# Reading an antibody interface on an Hpt domain

The binder covered a mostly helical surface of an Hpt domain-containing protein from Lachnospiraceae. Glutamates and aspartates were plentiful there, alongside a hydrophobic patch of valine, tyrosine, alanine and tryptophan. The binder was an antibody Fv, and each step tested substitutions on the best design so far, called the incumbent.

Target sequence: MDFLEAMQKIVPDVNRTLCRFSGNQKLWERFVKKFGDDPSYSDLGKAVEENDEEGIERMAHTLKGVAANMGFDPLSEACAKLVSAVRSKKTEEYAEDWTVIQEQHGKIMDVIKDL

Starting Fv: VH: QVQLPESGPRLVKPSETLSLTCSVSGESISKGLKWWTWIRQHPGKGLEWIGNIFLKTTTNYSPSLKTRLTISIDTSKNQFYLRLNSATAADTAVYYCARIGYGRDRETGRTILEAVWGQGTTVTVSS VL: DIVMTQSPLSLPVTPGEPASISCRSSQSLLYGDVVNLLDWYLQKPGQSPQLLIYLASKRASGVPDRFSGSGSGTYFTLKISRVEAEDVGVYYCMQRRSSSHTFGQGTKVEIK

Co-folded model of the target and the binder:
């Protein structure tokens, strides 16, 4: 599958994201592949397992930024939702916000594993 | 490997409090984003969600039982509890405890929902 | 409170044939525009319920691929592509969209 075809599946605005990389598709592709090794998602999962609220907020905020830089806006927005829930102590939202993050991350990983 | 045996009196007199214990083994009740849940099933009927406790302190109750219902947790004993005040014959049922929560499949690494149920305990409310 | 309505309530089946159970919710179960907070359970005779399908379409660990779930919003379907004798029991949908989780009435599947 062509890299840009793959990004169309998981990046809502491919042109804006490519402009962020100065039109350099190979540079963008390199960072997308490194995203697959990014520890923010697994670290967030650890914080969730430990009920570490400070860790949940911190790691969700980190993953939000990393996802946004790659153009993965749905994942970035899902992370922002969890950050907001923790800051406002809406504990009833934590599990399902984490569920949305897991779904969005999984979609991305399913696409990029074939690159 | 996680087990959730229910225990408590099998016979409860009308107007008394129905009290049950769910003992959790194989994992810590204080970890993860998990709903520690009570469900009951009246003779010949379907499943009725009673309520749960989440993150040690957040309780959610069935509206029809809310005024009589308390669900609590003791993390030092790795147990959670059901108290249903002012019992009537209509509370006769099999009572289950359950843990519902997200985890990772150890073999594939994918996110999964896990639901573990106790074996159920029959409580009869009768004079 | 979200009301869950199953159809049919009784489903006699012939082994080897497909079966289908529907579940309708009084409110949308969609969360975050991404996930439907709807699970399916099977209670076999004399047993505690067991999870079959979660998030409308995902099979729980160890569940055969003859079981599948679909649907979104307020209407969901559980399908068994080829019914086996061990599939008898009562099937329940359950929503987790609200803090008050609720079950459907159950669908009794039995060999005719």

Numbering runs sequentially along each chain and follows no antibody scheme. Binder residues are labelled heavy or light, and unlabelled residues belong to the target. All structures and binding effects here were computed, and would need confirming by experiment.

## 1. Heavy T111P

Heavy Thr111, in CDR-H3, lay against Gln102 and hydrogen-bonded to it. With T111P swapped in, the design was predicted to be a much stronger binder, and it became the incumbent.

The proline gave up that hydrogen bond but touched Thr99, Gln102 and Glu103. Nearby, the backbones of heavy Gly103 and heavy Gly109 gained hydrogen bonds to Gln102 and Tyr41, respectively. Proline restricts backbone rotation, so it may have held the loop in a shape that suited this surface.

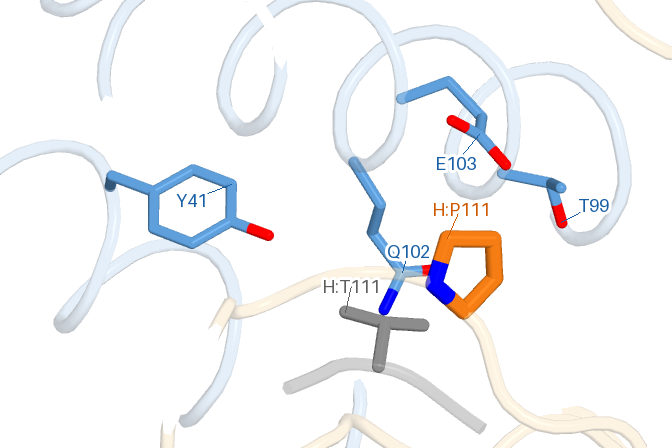
Heavy T111P is shown near Tyr41, Thr99, Gln102 and Glu103, with the old side chain gray, the new one orange and target residues blue. Dashes in these pictures mark polar contacts in a single prediction; the description keeps to bonds found in a majority of the models.

## 2. Light V35T + R96P

Light Val35 in CDR-L1 rested against Glu103, and light Arg96 in CDR-L3 formed a salt bridge with Glu96. The V35T + R96P variant's predicted affinity sank below the incumbent's, and it was dropped.

Both new residues only grazed the target, and several heavy-chain contacts with Ala95 and Glu96 disappeared. Losing a charge pair on an acidic surface was a plausible cause, though neither substitution was tested alone.

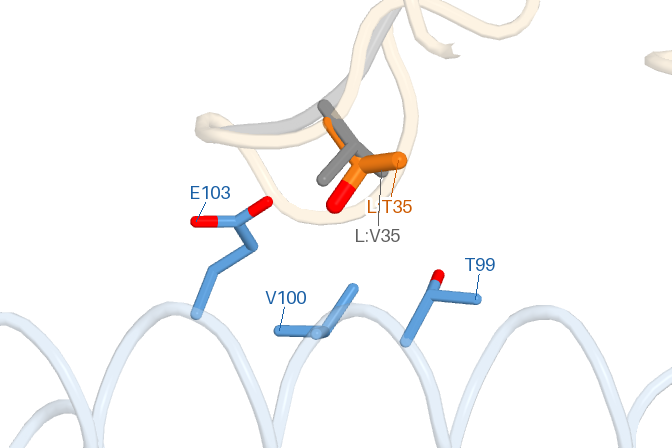
Light V35T is shown with Thr99, Val100 and Glu103.

## 3. Light G32R + K58Y

Light Gly32 in CDR-L1 scarcely reached Val100 and Gln104, while light Lys58 in CDR-L2 made a salt bridge with Glu103. For the binder carrying G32R + K58Y, modelled association was favored over the incumbent's, and both were carried forward.

Light Arg32 formed salt bridges with Glu93 and Asp97 and lay against Val100 and the like-charged Lys81. Light Tyr58 held Glu103 through packing and a hydrogen bond. The new charge pairs may have outweighed both the repulsion from Lys81 and the lost lysine bridge, but the gain belonged to the pair.

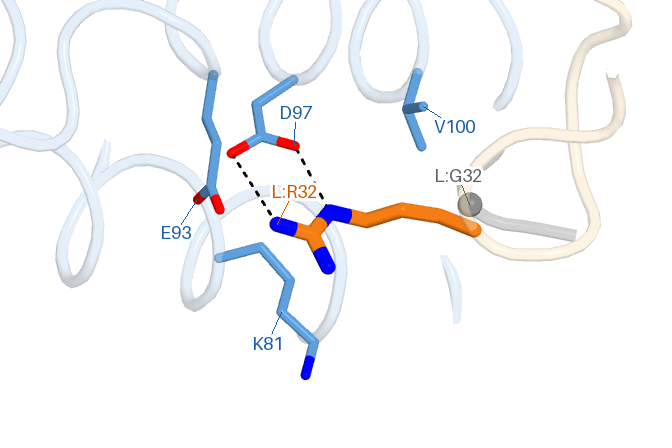
Light G32R is shown with Lys81, Glu93, Asp97 and Val100.

## 4. Heavy R104Y + R110T

In CDR-H3, heavy Arg104 touched Tyr41, Gly45 and Trp98 and formed a salt bridge with Glu49. Heavy Arg110 bridged to Glu103 and Asp110 and hydrogen-bonded to the Gly106 backbone. The computed binding call for R104Y + R110T was a loss, so the arginines stayed.

The tyrosine still covered much the same surface, whereas the threonine merely brushed Gln102. Packing apparently could not make up for the missing salt bridges.

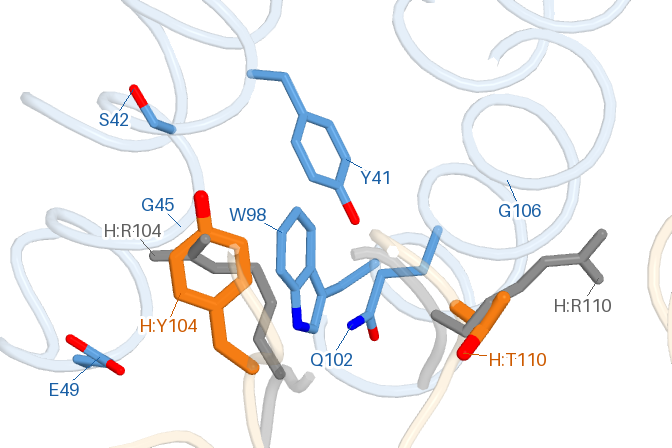
Heavy R104Y + R110T is shown with Tyr41, Gly45, Glu49, Trp98, Gln102 and Gly106.

## 5. Heavy F54L

Heavy Phe54, in CDR-H2, sat against Thr91 and Ala95. With F54L swapped in, the design was expected to bind much like the incumbent, which was retained.

Leucine made only glancing contact with Thr91 and Glu92, while heavy Thr58 picked up Glu92. The aromatic ring therefore seemed to contribute little that was irreplaceable.

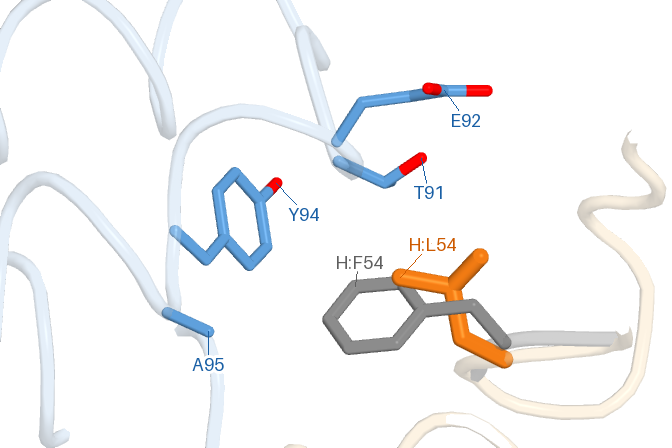
Heavy F54L is shown with Thr91, Glu92, Tyr94 and Ala95.

## 6. Heavy R106V + G109E

In CDR-H3, heavy Arg106 formed a salt bridge with Glu49, and the heavy Gly109 backbone hydrogen-bonded to Tyr41. The R106V + G109E variant's predicted affinity stayed about level with the incumbent's, and it was not adopted.

Valine hardly met the target, but the glutamate found a hydrogen bond to His105. That bond may have offset the losses, or the bridge may have been dispensable because heavy Arg104 also paired with Glu49.

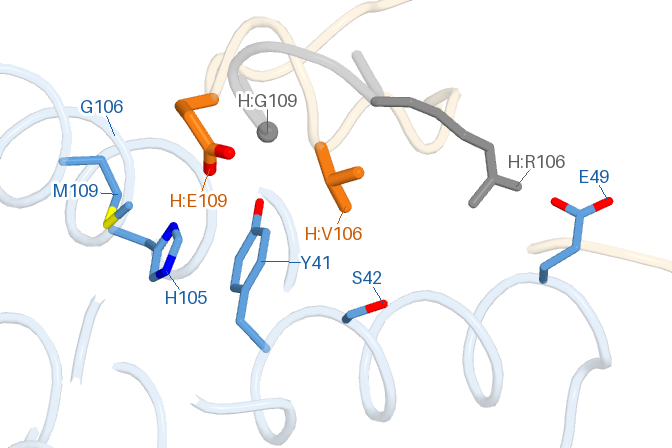
Heavy R106V + G109E is shown with Tyr41, Ser42, Glu49 and His105.

## 7. Heavy W35Y + light H101Y

Heavy Trp35 in CDR-H1 touched Ala95 and Glu96, while light His101 in CDR-L3 had no consistent target contact. For the binder carrying heavy W35Y + light H101Y, association was computed to be more favorable, making it the new incumbent.

Heavy Tyr35 kept only Ala95, and light Tyr101 also lacked a lasting partner on the target. Elsewhere, heavy Leu33 gained Trp98 and light Val35 gained Thr99, while other contacts faded. These changes did not clearly explain the gain; a small resettling of the loops was one possibility.

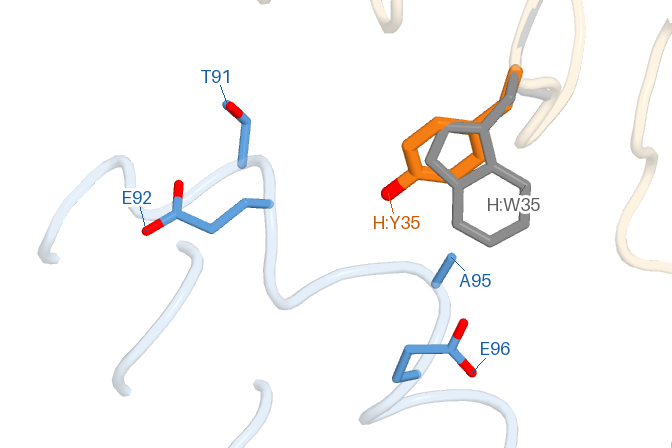
Heavy W35Y is shown with Thr91, Glu92, Ala95 and Glu96.

## 8. Heavy F54H + P111L

Heavy Phe54 now touched Thr91, and heavy Pro111 lay against Thr99 and Gln102. Swapping in F54H + P111L gave a much weaker predicted binder, which was discarded.

Histidine skimmed Thr91 and Glu92, and leucine retained only Gln102. Heavy Tyr102 lost its packing against Ala95 and Glu96, and heavy Arg110 lost its Glu103 bridge and approached the positive Lys113. This suggested a disturbed CDR-H3, although the histidine could have contributed.

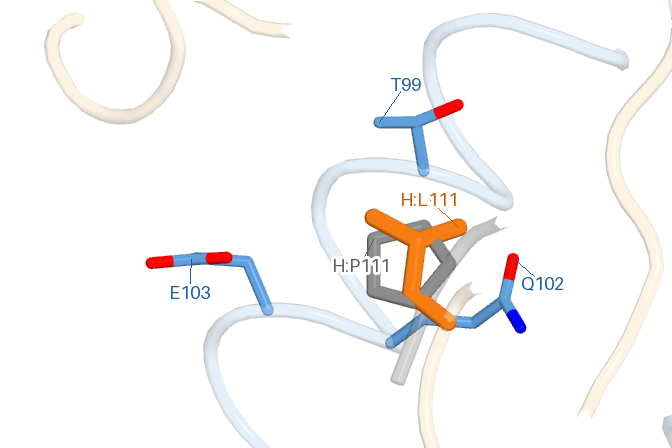
Heavy P111L is shown with Thr99, Gln102 and Glu103.

## 9. Heavy R106K

Heavy Arg106 still paired with Glu49. The R106K variant's modelled affinity remained level with the incumbent's, so arginine was kept.

Lysine preserved the charge but held no persistent contact. As in step 6, the bridge vanished at no evident cost, suggesting that it was peripheral.

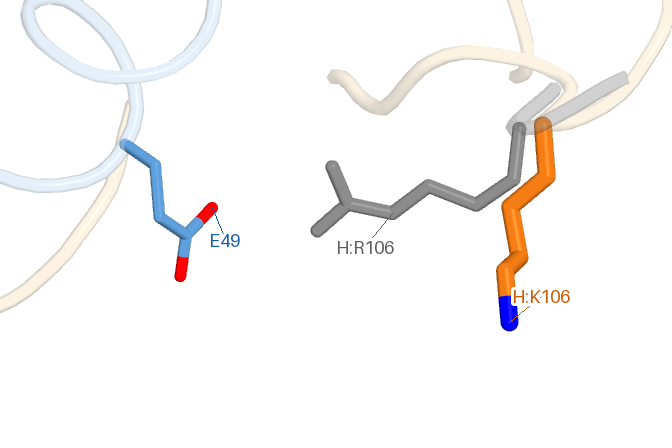
Heavy R106K is shown with Glu49.

## 10. Heavy F54T + light V35S

Heavy Phe54 contacted Thr91, and light Val35 sat against Thr99 and Glu103. The predicted binding call for heavy F54T + light V35S was a large loss, and the incumbent stood.

Serine traded the valine's packing for a hydrogen bond to Glu103. Threonine found no stable partner, heavy Leu55 lost Thr91 and Tyr94, and heavy Leu33 lost Trp98. Thinner packing by both chains probably mattered, and a hydrogen bond that competes with water often repays little.

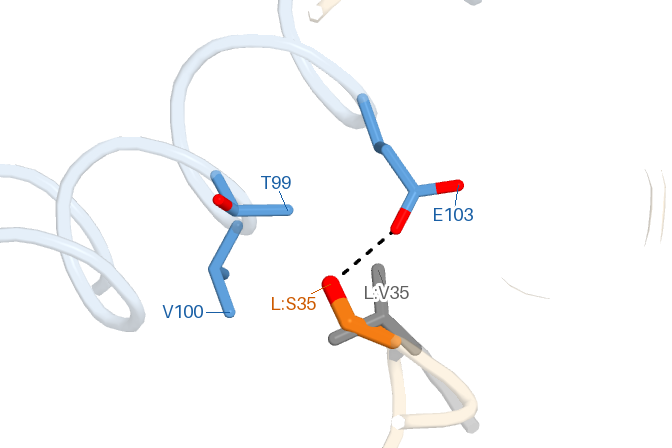
Light V35S is shown with Thr99, Val100 and Glu103.

## 11. Heavy L33I + F54G

Heavy Leu33 in CDR-H1 nestled among Val48, Tyr94, Ala95 and Trp98, while heavy Phe54 touched Thr91. For the binder carrying L33I + F54G, predicted association was on par with the incumbent's, and neither was taken up.

Isoleucine kept Val48 and Ala95. Glycine made no regular contact, but heavy Lys56 reached Thr91, perhaps compensating. The contacts did not fully explain why so much lost packing was tolerated.

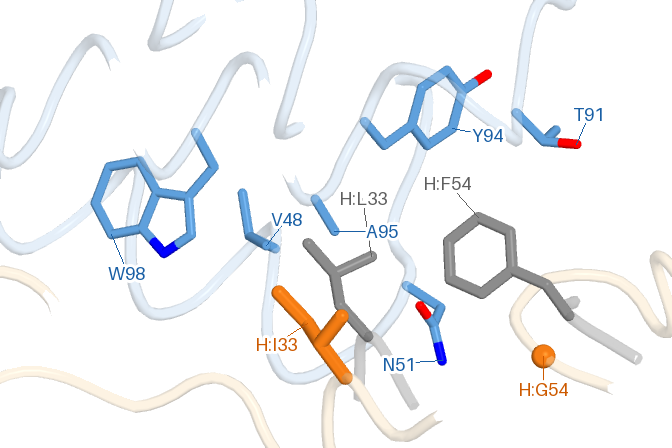
Heavy L33I + F54G is shown with Val48, Thr91, Tyr94, Ala95 and Trp98.

## 12. Heavy P111T + light Y31R

Heavy Pro111 rested on Thr99 and Gln102. Light Tyr31, in CDR-L1, lay across Glu96, Asp97 and Val100 and hydrogen-bonded to Asp97. With heavy P111T + light Y31R swapped in, the binder came out far weaker in the prediction and was rejected.

The complex could not be modelled reliably, so new contacts could not be assigned. Reversing step 1 was a likely contributor, and the arginine's own effect remained unknown.

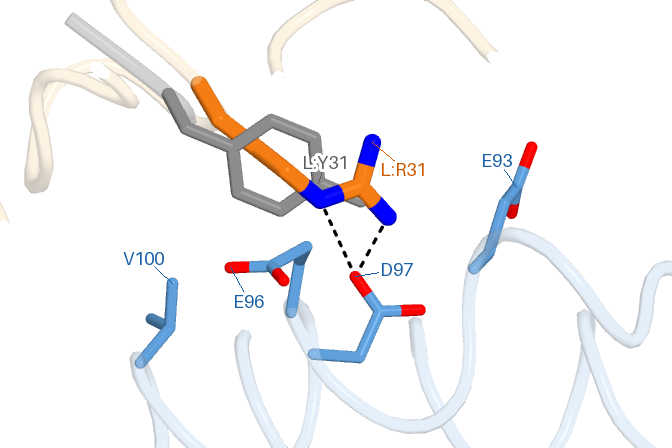
Light Y31R is shown with Glu93, Glu96, Asp97 and Val100.

## 13. Heavy F54L

F54L returned on the incumbent from step 7, in which heavy Phe54 touched only Thr91. The variant's computed affinity stayed about level, and phenylalanine remained.

Leucine again just brushed Thr91 and Glu92. The CDR-H1 backbone gained hydrogen bonds to Asn51, while heavy Arg104 lost Trp98. The ring thus appeared dispensable in both backgrounds.

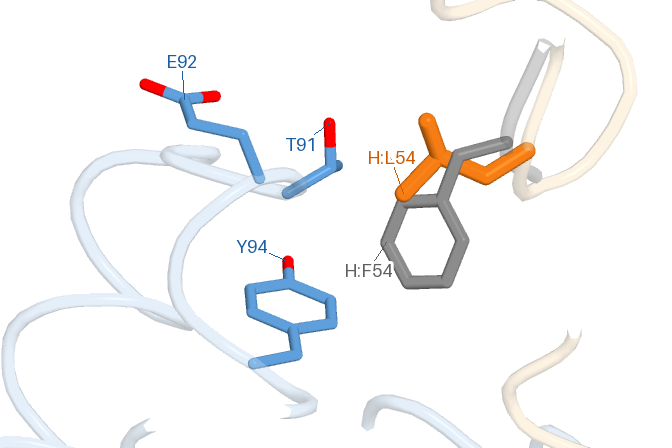
Heavy F54L is shown with Thr91, Glu92 and Tyr94.

## 14. Heavy K31H + P111Y

Heavy Lys31 in CDR-H1 formed a salt bridge with Glu50, and heavy Pro111 contacted Thr99 and Gln102. For the binder carrying K31H + P111Y, modelled association was disfavored relative to the incumbent, which held its place.

Histidine touched Glu50 without a salt bridge. Tyrosine reached Val48, Glu49 and Trp98, and its backbone hydrogen-bonded to Gln102. CDR-H1 meanwhile lost contacts with Glu49, Ala95 and Trp98. The bulky ring may have crowded that loop, but its effect could not be separated from the lost charge.

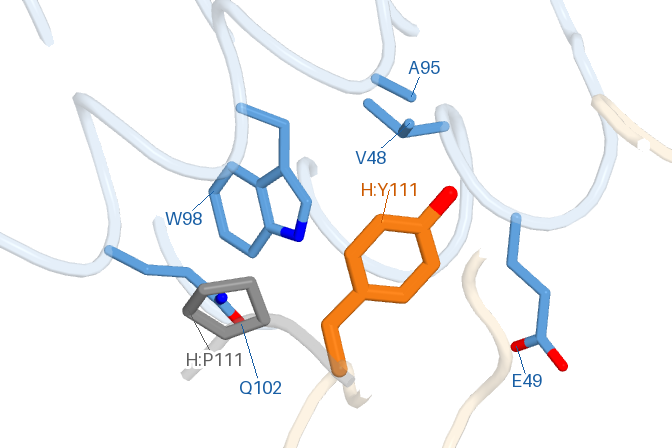
Heavy P111Y is shown with Val48, Glu49, Ala95, Trp98 and Gln102, the old binder overlaid on the new pose.

## 15. Heavy R110S + light Y31W

Heavy Arg110 engaged Glu103, Gly106 and Asp110, while light Tyr31 engaged Glu96, Asp97 and Val100. The computed binding call for heavy R110S + light Y31W was a loss, and the pair was set aside.

Tryptophan preserved a hydrogen bond to Asp97 and lay against Glu93 and Glu96, whereas serine only grazed Gln102. As in step 4, the missing arginine bridges were a likely cause, though neither step isolated them.

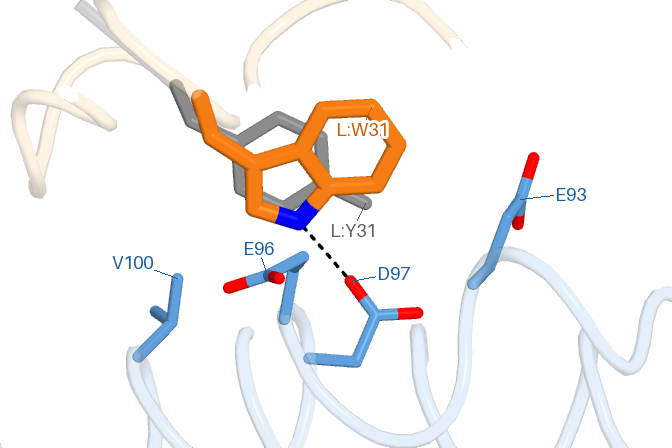
Light Y31W is shown with Glu93, Glu96, Asp97 and Val100.

## 16. Heavy P111V

Heavy Pro111 lay against Thr99 and Gln102. With P111V swapped in, the design was predicted to bind about as well as the incumbent, and proline was kept.

Valine touched only Gln102, while heavy Tyr35 gained packing and a hydrogen bond with Glu96. This refined the reading of step 1: proline's ring was apparently not essential. Valine resembles threonine in shape but lacks the hydroxyl, so a compact, nonpolar side chain may have been what counted.

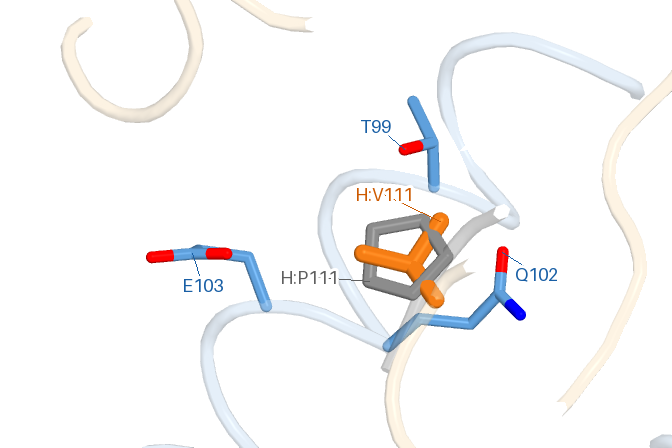
Heavy P111V is shown with Thr99, Gln102 and Glu103.

## 17. Heavy G32F + L55N

Heavy Gly32 in CDR-H1 shared a backbone-to-backbone hydrogen bond with Glu49, and heavy Leu55 in CDR-H2 touched Thr91 and Tyr94. The G32F + L55N variant's expected affinity stayed level with the incumbent's, and it was not carried forward.

Phenylalanine lay against Asn51 and Ile56, with a backbone hydrogen bond to Asn51. The new asparagine scarcely reached Thr91, and its CDR-H2 neighbours lost contacts there too. Gains in one loop may have balanced losses in the other.

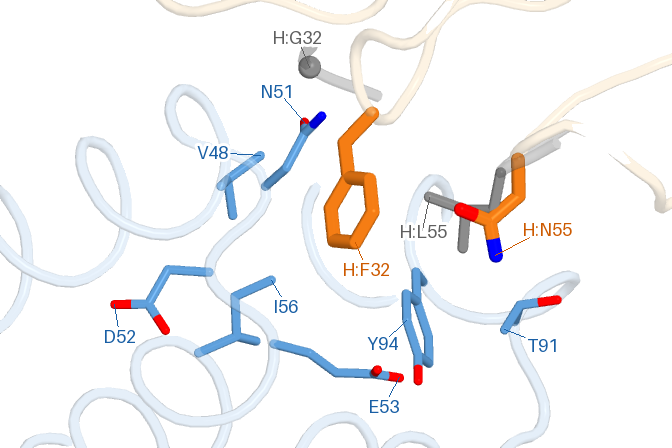
Heavy G32F + L55N is shown with Asn51, Ile56, Thr91 and Tyr94.

## The resulting design and what the target favored

The best design was the incumbent from step 7, carrying heavy W35Y + T111P and light G32R + K58Y + H101Y. It was predicted to bind far better than the starting Fv, with a confidently modelled interface.

Final Fv: VH: QVQLPESGPRLVKPSETLSLTCSVSGESISKGLKYWTWIRQHPGKGLEWIGNIFLKTTTNYSPSLKTRLTISIDTSKNQFYLRLNSATAADTAVYYCARIGYGRDRETGRPILEAVWGQGTTVTVSS VL: DIVMTQSPLSLPVTPGEPASISCRSSQSLLYRDVVNLLDWYLQKPGQSPQLLIYLASYRASGVPDRFSGSGSGTYFTLKISRVEAEDVGVYYCMQRRSSSYTFGQGTKVEIK

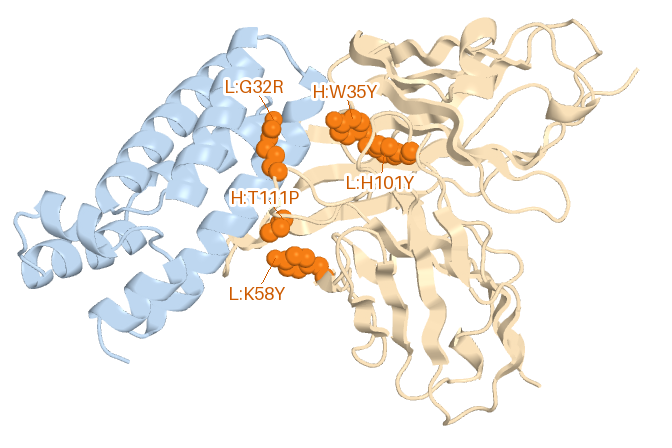
The whole complex is shown with the target pale blue, the binder pale orange and the side chains that differ from the start as orange spheres.

The predictions most clearly favored a compact, nonpolar residue, proline or valine, at heavy position 111 beside Gln102. Threonine fared much worse, and the larger leucine and tyrosine appeared only in losing pairs.

They also favored arginines positioned to reach the target's acids: heavy Arg104 at Glu49, heavy Arg110 at Glu103 and Asp110, light Arg32 at Glu93 and Asp97, and light Arg96 at Glu96. That evidence came from paired substitutions, and not every bridge was needed. Heavy Arg106 was replaceable, and tyrosine served at light position 58.

The favored designs kept light Tyr31 and light Val35 against the helix running from Glu96 to Glu103, heavy Tyr35 beside Ala95, and an aliphatic residue at heavy position 33 on the hydrophobic patch. Heavy position 54 was more permissive, accepting leucine and, in one pair, glycine, although histidine and threonine there each accompanied a large predicted loss. Overall, the predictions argued against bulk at heavy position 111, small polar residues at light position 35, and stripping out the arginines that anchored the binder to this acidic face.